# Nanobody mutations against Zymomonas mobilis gluconolactonase

Target sequence, gluconolactonase: NGSTIGKITKFSPRLDAILDVSTPIEVIASDIQWSEGPVWVKNGNFLLFSDPPANIMRKWTPDAGVSIFLKPSGHAEPIPAGQFREPGSNGMKVGPDGKIWVADSGTRAIMKVDPVTRQRSVVVDNYKGKRFNSPNDLFFSKSGAVYFTDPPYGLTNLDESDIKEMNYNGVFRLSPDGRLDLIEAGLSRPNGLALSPDETKLYVSNSDRASPNIWVYSLDSNGLPTSRTLLRNFRKEYFDQGLAGLPDGMNIDKQGNLFASAPGGIYIFAPDGECLGLISGNPGQPLSNCCFGEKGQTLFISASHNVVRVRTKTFG

Starting nanobody (VHH) sequence: QVQLQESGGGLVQPGSSLRLSCAASGFTFSNYWMHWVRQAPGKGPEWVSVISRHGSLTQYETSVKGRFSISRDNPSKTLYLQMNSLRPEDSAVYYCARESGHDRYESQTYYFDYRGQGTQVTVSS

Here is the predicted structure of the unmutated complex.
């Protein structure tokens, strides 16, 4: 057996339909600078994940372990001195075209990567002539629209970056026909996002310790937000309990249960908003993002210097 | 008890080399990412370098990259810093430190739960 970390905490008996609290949190990768953006590639049965500060995209399989998939994963070398904190790729999803779509912080674009040839191409890199800050995460609708977040985490000095062209940190929707909408400009640190299975809700995390929130947006029939409500504020977890992390990546299972990174680990919320449980790393170890993989019952989690996996009863 | 003991500092001329050592005891050394941090008189602590548990990843502060090399020997529980082409601005007390946490949201801050007493490096013309 491989090494394990952390623990699973049950807050509601409803968690029992989702996972067993005794299930190990198994380490599958180590020696990562900062793991992020895991994605399962079904055609080929492998996990990809990003190491944004290292500018590396890594591949994992059970047989071969970890290897380099792309280096650089983001910004081409040489990296302009003093401009980037994280020149690499971040969030990733398999798109409707079968390619890996990438929130590429260092290239400051949504990129796509052919999983066979490993060739990269730009999907979109600007809004109304202004370059994106450093895209962080993305999520597809069933129609092939992609929602993505554009916080400044890739840029040196963040909001005060010399190369930042927008005076906001946006959430965007790119339609399949190429129309790009700015759907939210008021969040200080938009990060992870997910759609409910019926696509009536968009969840967005804000990674700001002053406002560490997960928001729920109601969507109209065009996939655009009409209102928002607060799912959860994590100030107590961050400041009072000193728990590692901030609201970050997220994913959703087929029943609409949200798996969301926040101070303390990956929280599991039912569609009605009840918090069911928490998957935690070791003390001081943030869990930044997650994806379902294998046959849909493995939750892969980026956990700082590690990538880990947890077996679930639910299907992603 | 966790103990970290630095050695190898001294007074040297610019352009010289020094090798710092840090002897670790009281914990499973190979389970931790280890760092060098330095502090010059009248200044705050400055992160210098990090090495992963088994040495496969190293990172350096911009001003020392290419001149300094971090390494470790897990069987002997020893962390090293090879410092080449030393400059007067490298003068500081050097500490080895054990990582307890890492924040990559607003800052790229490492948190340390233990560090040693330090070893003085003085580079004078």
């Amino acid at each position: 057996n491989g090494s394990t970390i952390g623990k699973i905490t049950k807050f509601s008996p409803r968690l029992d339909a989702i996972l067993d609290v005794s299930t190990p949190i198994e380490v599958i990768a180590s020696d990562i600078q900062w793991s992020e953006g895991p994605v399962w590639v079904k055609n080929g049965n492998f996990l990809l994940f990003s190491d944004p500060p290292a500018n590396i995209m890594r591949k994992w399989t059970p047989d071969a372990g970890v290897s380099i998939f792309l280096k650089p994963s983001g910004h081409a070398e040489p990296i302009p001195a003093g401009q980037f904190r994280e020149p690499g790729s971040n969030g990733m999803k398999v798109g409707p075209d079968g390619k890996i779509w990438v929130a590429d912080s260092g290239t400051r674009a949504i990129m796509k990567v052919d999983p066979v040839t490993r060739q990269r191409s730009v999907v979109v890199d600007n809004y109304k002539g202004k370059r994106f800050n450093s895209p962080n995460d993305l999520f597809f609708s069933k129609s092939g629209a992609v929602y993505f977040t554009d916080p400044p985490y890739g840029l040196t000095n963040l909001d005060e970056s010399d190369i930042k062209e927008m005076n906001y940190n946006g959430v965007f929707r790119l339609s399949p026909d190429g129309r790009l909408d700015l759907i939210e400009a008021g969040l200080s640190r938009p990060n992870g996002l997910a759609l409910s299975p019926d696509e009536t809700k968009l969840y967005v995390s804000n990674s700001d310790r002053a406002s560490p929130n997960i928001w729920v947006y109601s969507l109209d029939s065009n996939g655009l937000p009409t209102s928002r409500t607060l799912l959860r504020n994590f100030r107590k977890e961050y400041f009072d309990q000193g728990l590692a992390g901030l609201p970050d990546g997220m994913n959703i299972d087929k029943q609409g249960n949200l798996f969301a990174s926040a101070p303390g680990g990956i929280y599991i919320f039912a569609p009605d908003g009840e918090c069911l449980g928490l998957i935690s790393g070791n003390p001081g170890q943030p869990l930044s993002n997650c994806c379902f993989g294998e046959k849909g019952q493995t939750l892969f989690i980026s956990a700082s210097h590690n990538v880990v996996r947890v077996r679930t009863k639910t299907f992603g | 008890q966790v103990q970290l003991q630095e050695s190898g500092g001294g007074l040297v001329q610019p352009g010289s080399s020094l090798r710092l050592s840090c002897a670790a005891s009281g914990f499973t050394f190979s389970n931790y990412w280890m760092h060098w941090v330095r502090q010059a008189p009248g200044k705050g602590p400055e992160w210098v370098s990090v090495i992963s548990r088994h040495g496969s990843l190293t990172q350096y502060e911009t001003s020392v990259k290419g001149r300094f090399s971090i390494s470790r020997d897990n069987p002997s529980k020893t962390l090293y810093l090879q410092m080449n082409s030393l400059r007067p601005e490298d003068s500081a007390v050097y500490y080895c430190a054990r990582e307890s946490g890492h924040d990559r949201y607003e800052s790229q801050t490492y948190y340390f739960d233990y560090r040693g007493q330090g070893t003085q490096v003085t580079v004078s013309s």

The site consists mostly of target loops. One runs through Asp31, Ile32, Gln33 and Trp34, near Pro53 and His305, and meets all three of the nanobody's binding loops, or CDRs. CDR3 also reaches the target's Arg85, Glu86, Tyr153 and Asp248. Residues are numbered sequentially along each chain, without an antibody numbering scheme.

Every structure and outcome here comes from computation, and none from a binding measurement. Each variant is made from the incumbent, the best design so far, and compared with it.

## Trp33 to Asn

Mutating Trp33 to Asn in CDR1 is predicted to destabilize the complex severely. The tryptophan lies against the target's Asp31, Ile32 and His305, and with asparagine the nanobody cannot be placed reliably. A small amide probably cannot cover the surface that the broad ring does.

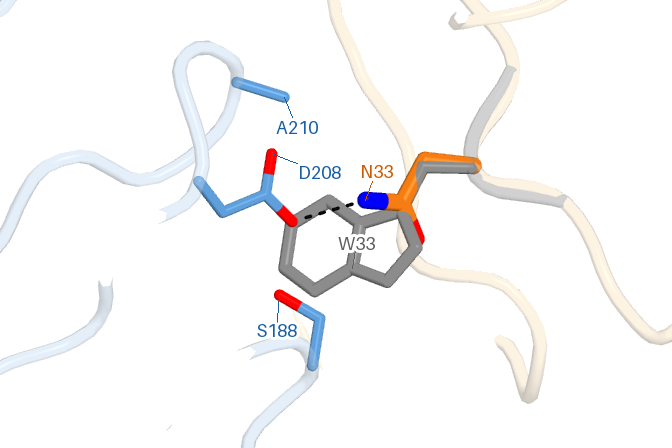
Trp33 to Asn, with the old binder laid onto the new pose: old side chain in gray, new in orange, and target Ser188, Asp208 and Ala210 in blue. In every panel, a dashed line is a polar contact in that particular model; only those that persist from model to model count as bonds in the text.

## His102 to Trp

In CDR3, His102 to Trp is predicted to be neutral. Either ring rests on the target's Trp34. Binder Arg104 gains a salt bridge to target Glu36 but leaves Pro53, and binder Tyr105 loses contact with Trp34, so gains and losses may cancel. The starting design remains the incumbent.

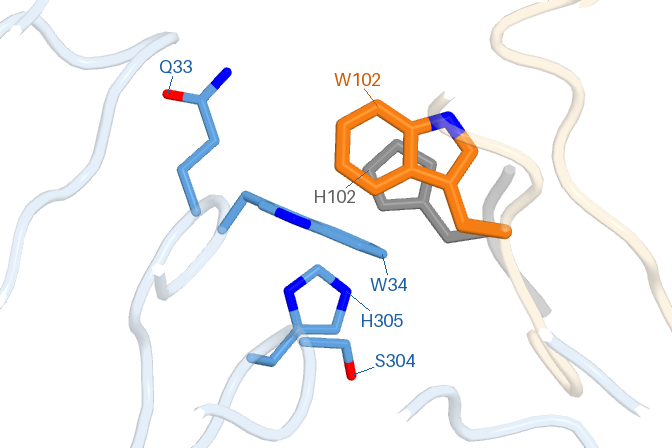
His102 to Trp, with target Gln33, Trp34, Ser304 and His305.

## His102 to Ile

His102 to Ile is expected to help, and this variant becomes the incumbent. Isoleucine keeps the contact with target Trp34 and adds one with Pro286, although binder Tyr105 again leaves Trp34. A branched aliphatic group may fit these two nonpolar rings better than a flat histidine or tryptophan does.

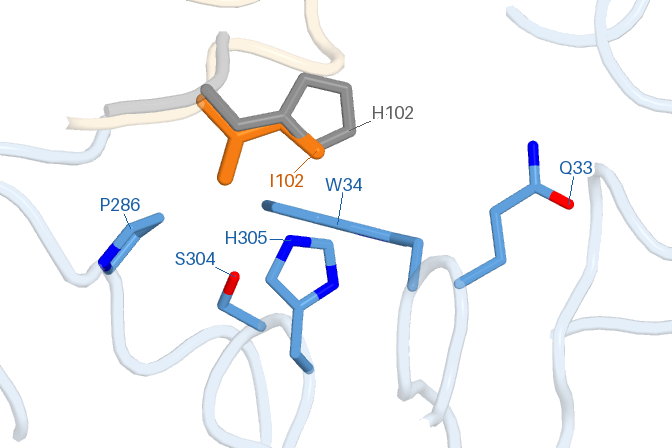
His102 to Ile, with target residues including Trp34, Pro286 and His305.

## Glu99 to Asn

Changing Glu99 to Asn in CDR3 is predicted to be strongly deleterious. The glutamate touches and hydrogen-bonds to the target's His305, while the variant has no dependable binding pose. Asparagine is both shorter and uncharged, so lost reach, lost charge or both could be responsible.

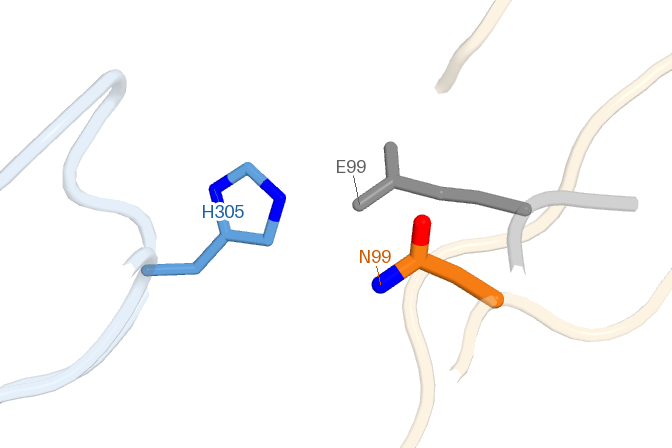
Glu99 to Asn, with target His305.

## Gln59 to Tyr

In CDR2, Gln59 to Tyr is expected to hurt. Tyrosine still touches the target's Gln33 but gives up the hydrogen bond that glutamine makes to it. Binder Ser52 and the backbone of Arg53 also lose hydrogen bonds to target Asp31, which suggests that the bulky ring disturbs a polar network.

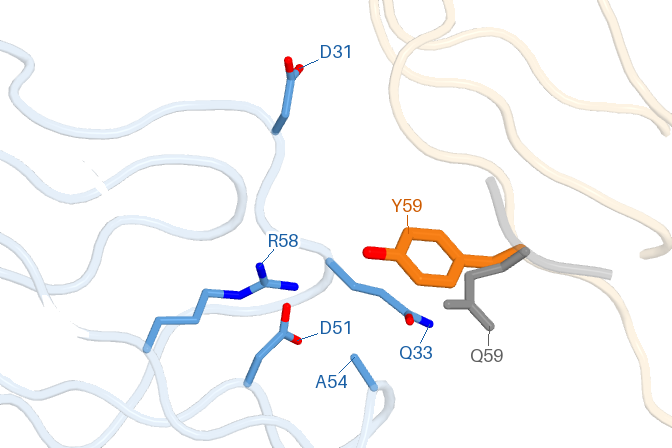
Gln59 to Tyr, with target Asp31, Gln33, Asp51, Ala54 and Arg58.

## Gln59 to Asn

Gln59 to Asn is predicted to stabilize the complex greatly, and it joins Ile102 in the incumbent. Asparagine preserves the hydrogen bond to target Gln33 and adds one to the backbone of Pro53. Binder Tyr110 now bonds to Gln33 too. The same two bonds to Asp31 disappear as with tyrosine, but here the shorter amide seems well enough placed to more than repay them.

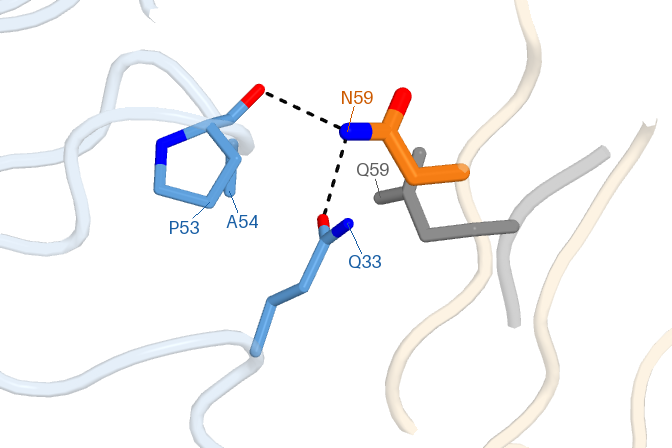
Gln59 to Asn, with target Gln33, Pro53 and Ala54.

## Gly101 to Ser

The CDR3 mutation Gly101 to Ser is predicted to be deleterious. Glycine has no lasting contact, and serine only grazes target Gly284. Neighboring contacts rearrange: despite some gains, binder Tyr105 stops packing against target Tyr153, and binder Glu106 against target Arg209. Glycine may permit a loop shape that a side chain disrupts.

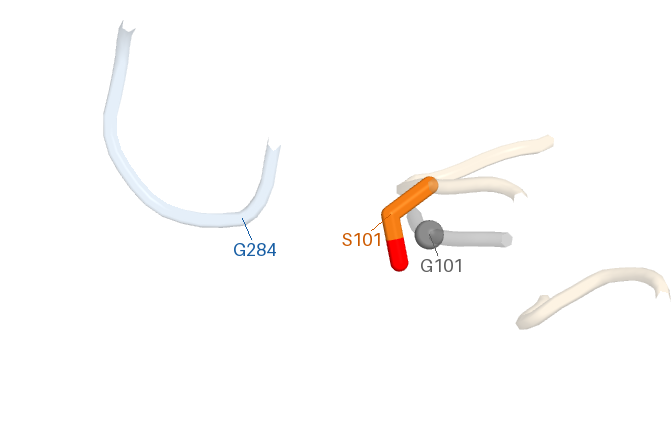
Gly101 to Ser, with target Gly284.

## Val50 to His

Val50 to His, in CDR2, is expected to hurt badly. Valine just brushes the target's Gln33, whereas histidine makes no consistent contact. Binder Trp33 and Asn59 both lose their packing against Gln33, so the larger, polar ring may be crowding its neighbors.

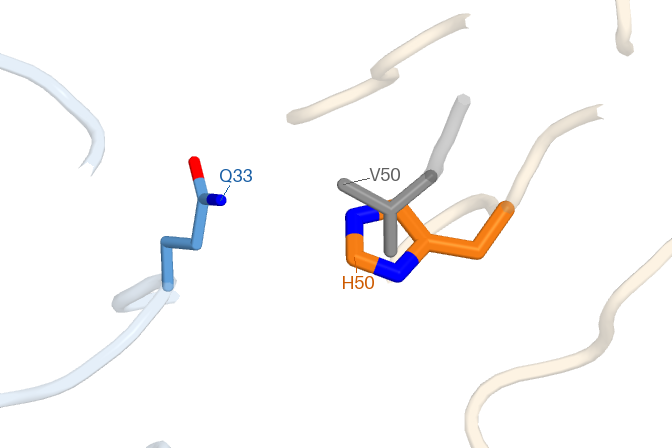
Val50 to His, with target Gln33.

## Trp33 to Leu

Trp33 to Leu is predicted to destabilize the complex sharply. In the incumbent, the tryptophan spans target Asp31, Ile32, Gln33 and His305. With leucine, the model finds no convincing placement for the nanobody. Hydrophobicity alone appears insufficient without the ring's size and flat shape.

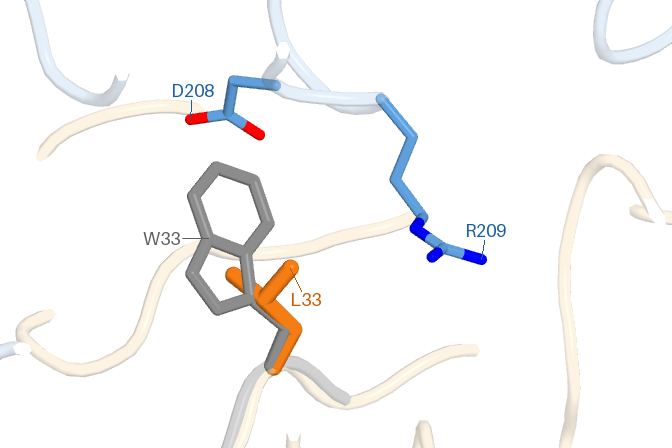
Trp33 to Leu, with the old binder laid onto the new pose and target Asp208 and Arg209 shown.

## His54 to Asn

His54 to Asn in CDR2 is expected to make little difference. Histidine has no regular partner on the target, while asparagine hydrogen-bonds to Asp31. Binder Ser52 also gains a bond to that aspartate, but Ser56 loses one, so the carboxylate may largely be exchanging partners. The incumbent keeps His54.

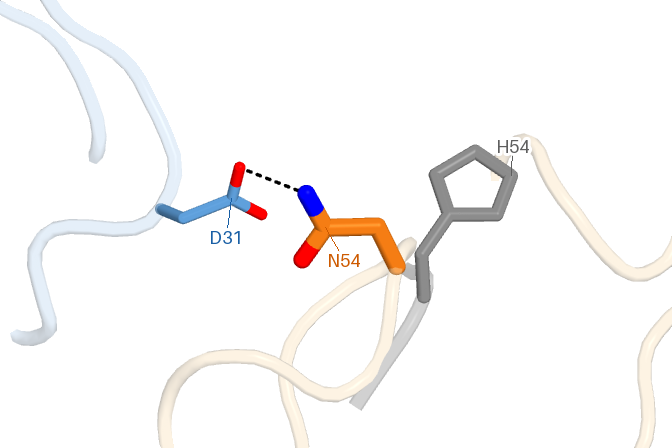
His54 to Asn, with target Asp31.

## Val50 to Ile

Val50 to Ile is predicted to be beneficial, and it is carried forward. Valine's glancing touch on target Gln33 becomes proper packing, with no contact changes elsewhere. One extra carbon probably closes a small gap without the disturbance that histidine causes.

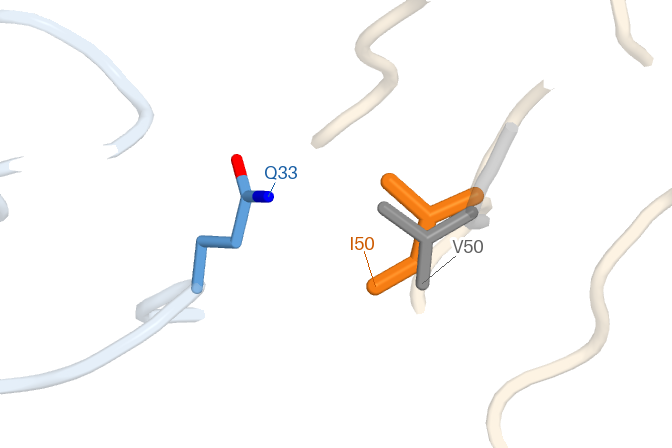
Val50 to Ile, with target Gln33.

## Asp103 to Trp

In CDR3, Asp103 to Trp is predicted to be highly deleterious. Aspartate scarcely reaches the target's Tyr238. Tryptophan instead settles against target Trp34 and Pro286, and the nanobody shifts position. Binder Ile102 and Arg104 both lose Trp34, and Ile102 also loses target His305. The new ring apparently competes for a surface that its neighbors already use.

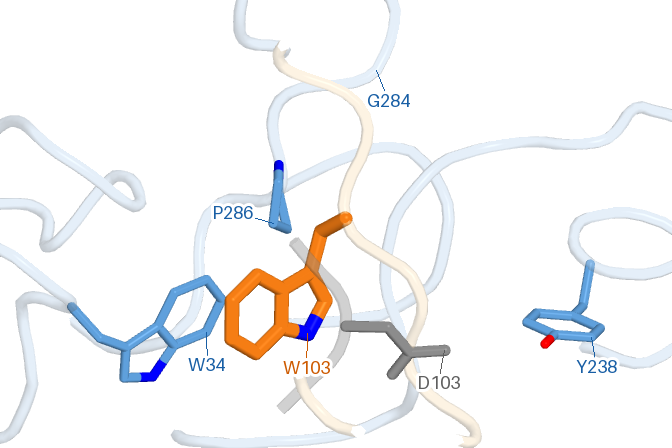
Asp103 to Trp, with target Trp34, Tyr238, Gly284 and Pro286.

## Leu57 to Tyr

The CDR2 mutation Leu57 to Tyr is predicted to be neutral and is not kept. Leucine sits against target Ile32 and Gln33, while tyrosine touches Asp31, Gln33 and Ala54 and hydrogen-bonds to Gln33. Binder Asn59, however, loses its bond to the target's Pro53 backbone, which may offset the gain.

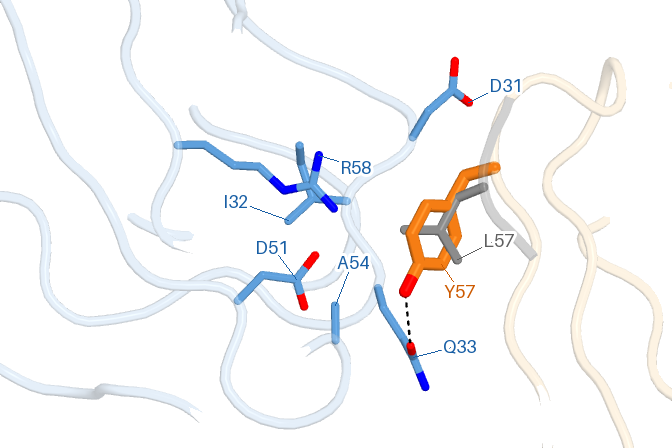
Leu57 to Tyr, with target residues including Asp31, Ile32, Gln33 and Ala54.

## Trp33 to Asn, in the current incumbent

Made alongside Ile50, Asn59 and Ile102, Trp33 to Asn is again expected to hurt severely. Removing the ring that covers target Asp31, Ile32, Gln33 and His305 leaves no trustworthy pose. The gains elsewhere do not seem to make this tryptophan dispensable.

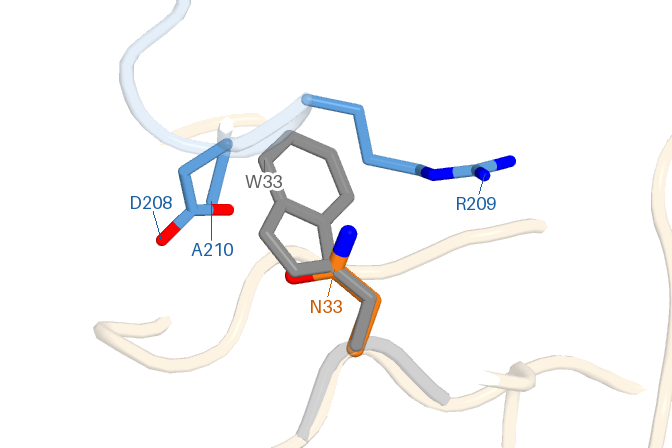
Trp33 to Asn, with the old binder laid onto the new pose and target Asp208, Arg209 and Ala210 shown.

## The final design

The best design in the series combines Val50 to Ile, Gln59 to Asn and His102 to Ile. Together they are predicted to stabilize the complex greatly relative to the start, and the interface is modelled with confidence.

Final sequence: QVQLQESGGGLVQPGSSLRLSCAASGFTFSNYWMHWVRQAPGKGPEWVSIISRHGSLTNYETSVKGRFSISRDNPSKTLYLQMNSLRPEDSAVYYCARESGIDRYESQTYYFDYRGQGTQVTVSS

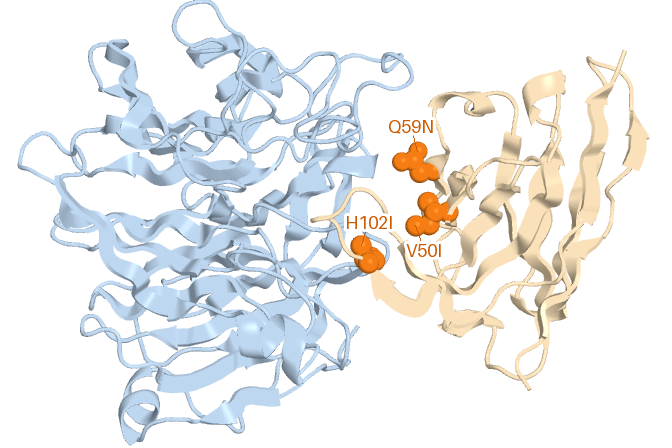
The whole final complex, with the target in pale blue, the binder in pale orange and the side chains that differ from the start as orange spheres.

## What this target wants from a binder

The predictions favor a broad aromatic at binder position 33 and a glutamate at 99, both meeting target His305. Around target Gln33, they favor nonpolar isoleucine at 50 and asparagine's short amide at 59, which also bonds to the target's Pro53 backbone. At 102 they prefer isoleucine, which ends up against target Trp34 and His305.

The final model also has salt bridges from binder Arg104 and Glu106 to target Glu86 and Arg209, respectively, and a hydrogen bond from binder Tyr105 to target Asp248. No variant tests those positions.

The predictions argue against shrinking Trp33 or Glu99, giving Gly101 a side chain, or placing rings at 50, 59 or 103. New hydrogen bonds at 54 and 57 bring no clear predicted benefit, so an added contact is best weighed against what its neighbors lose.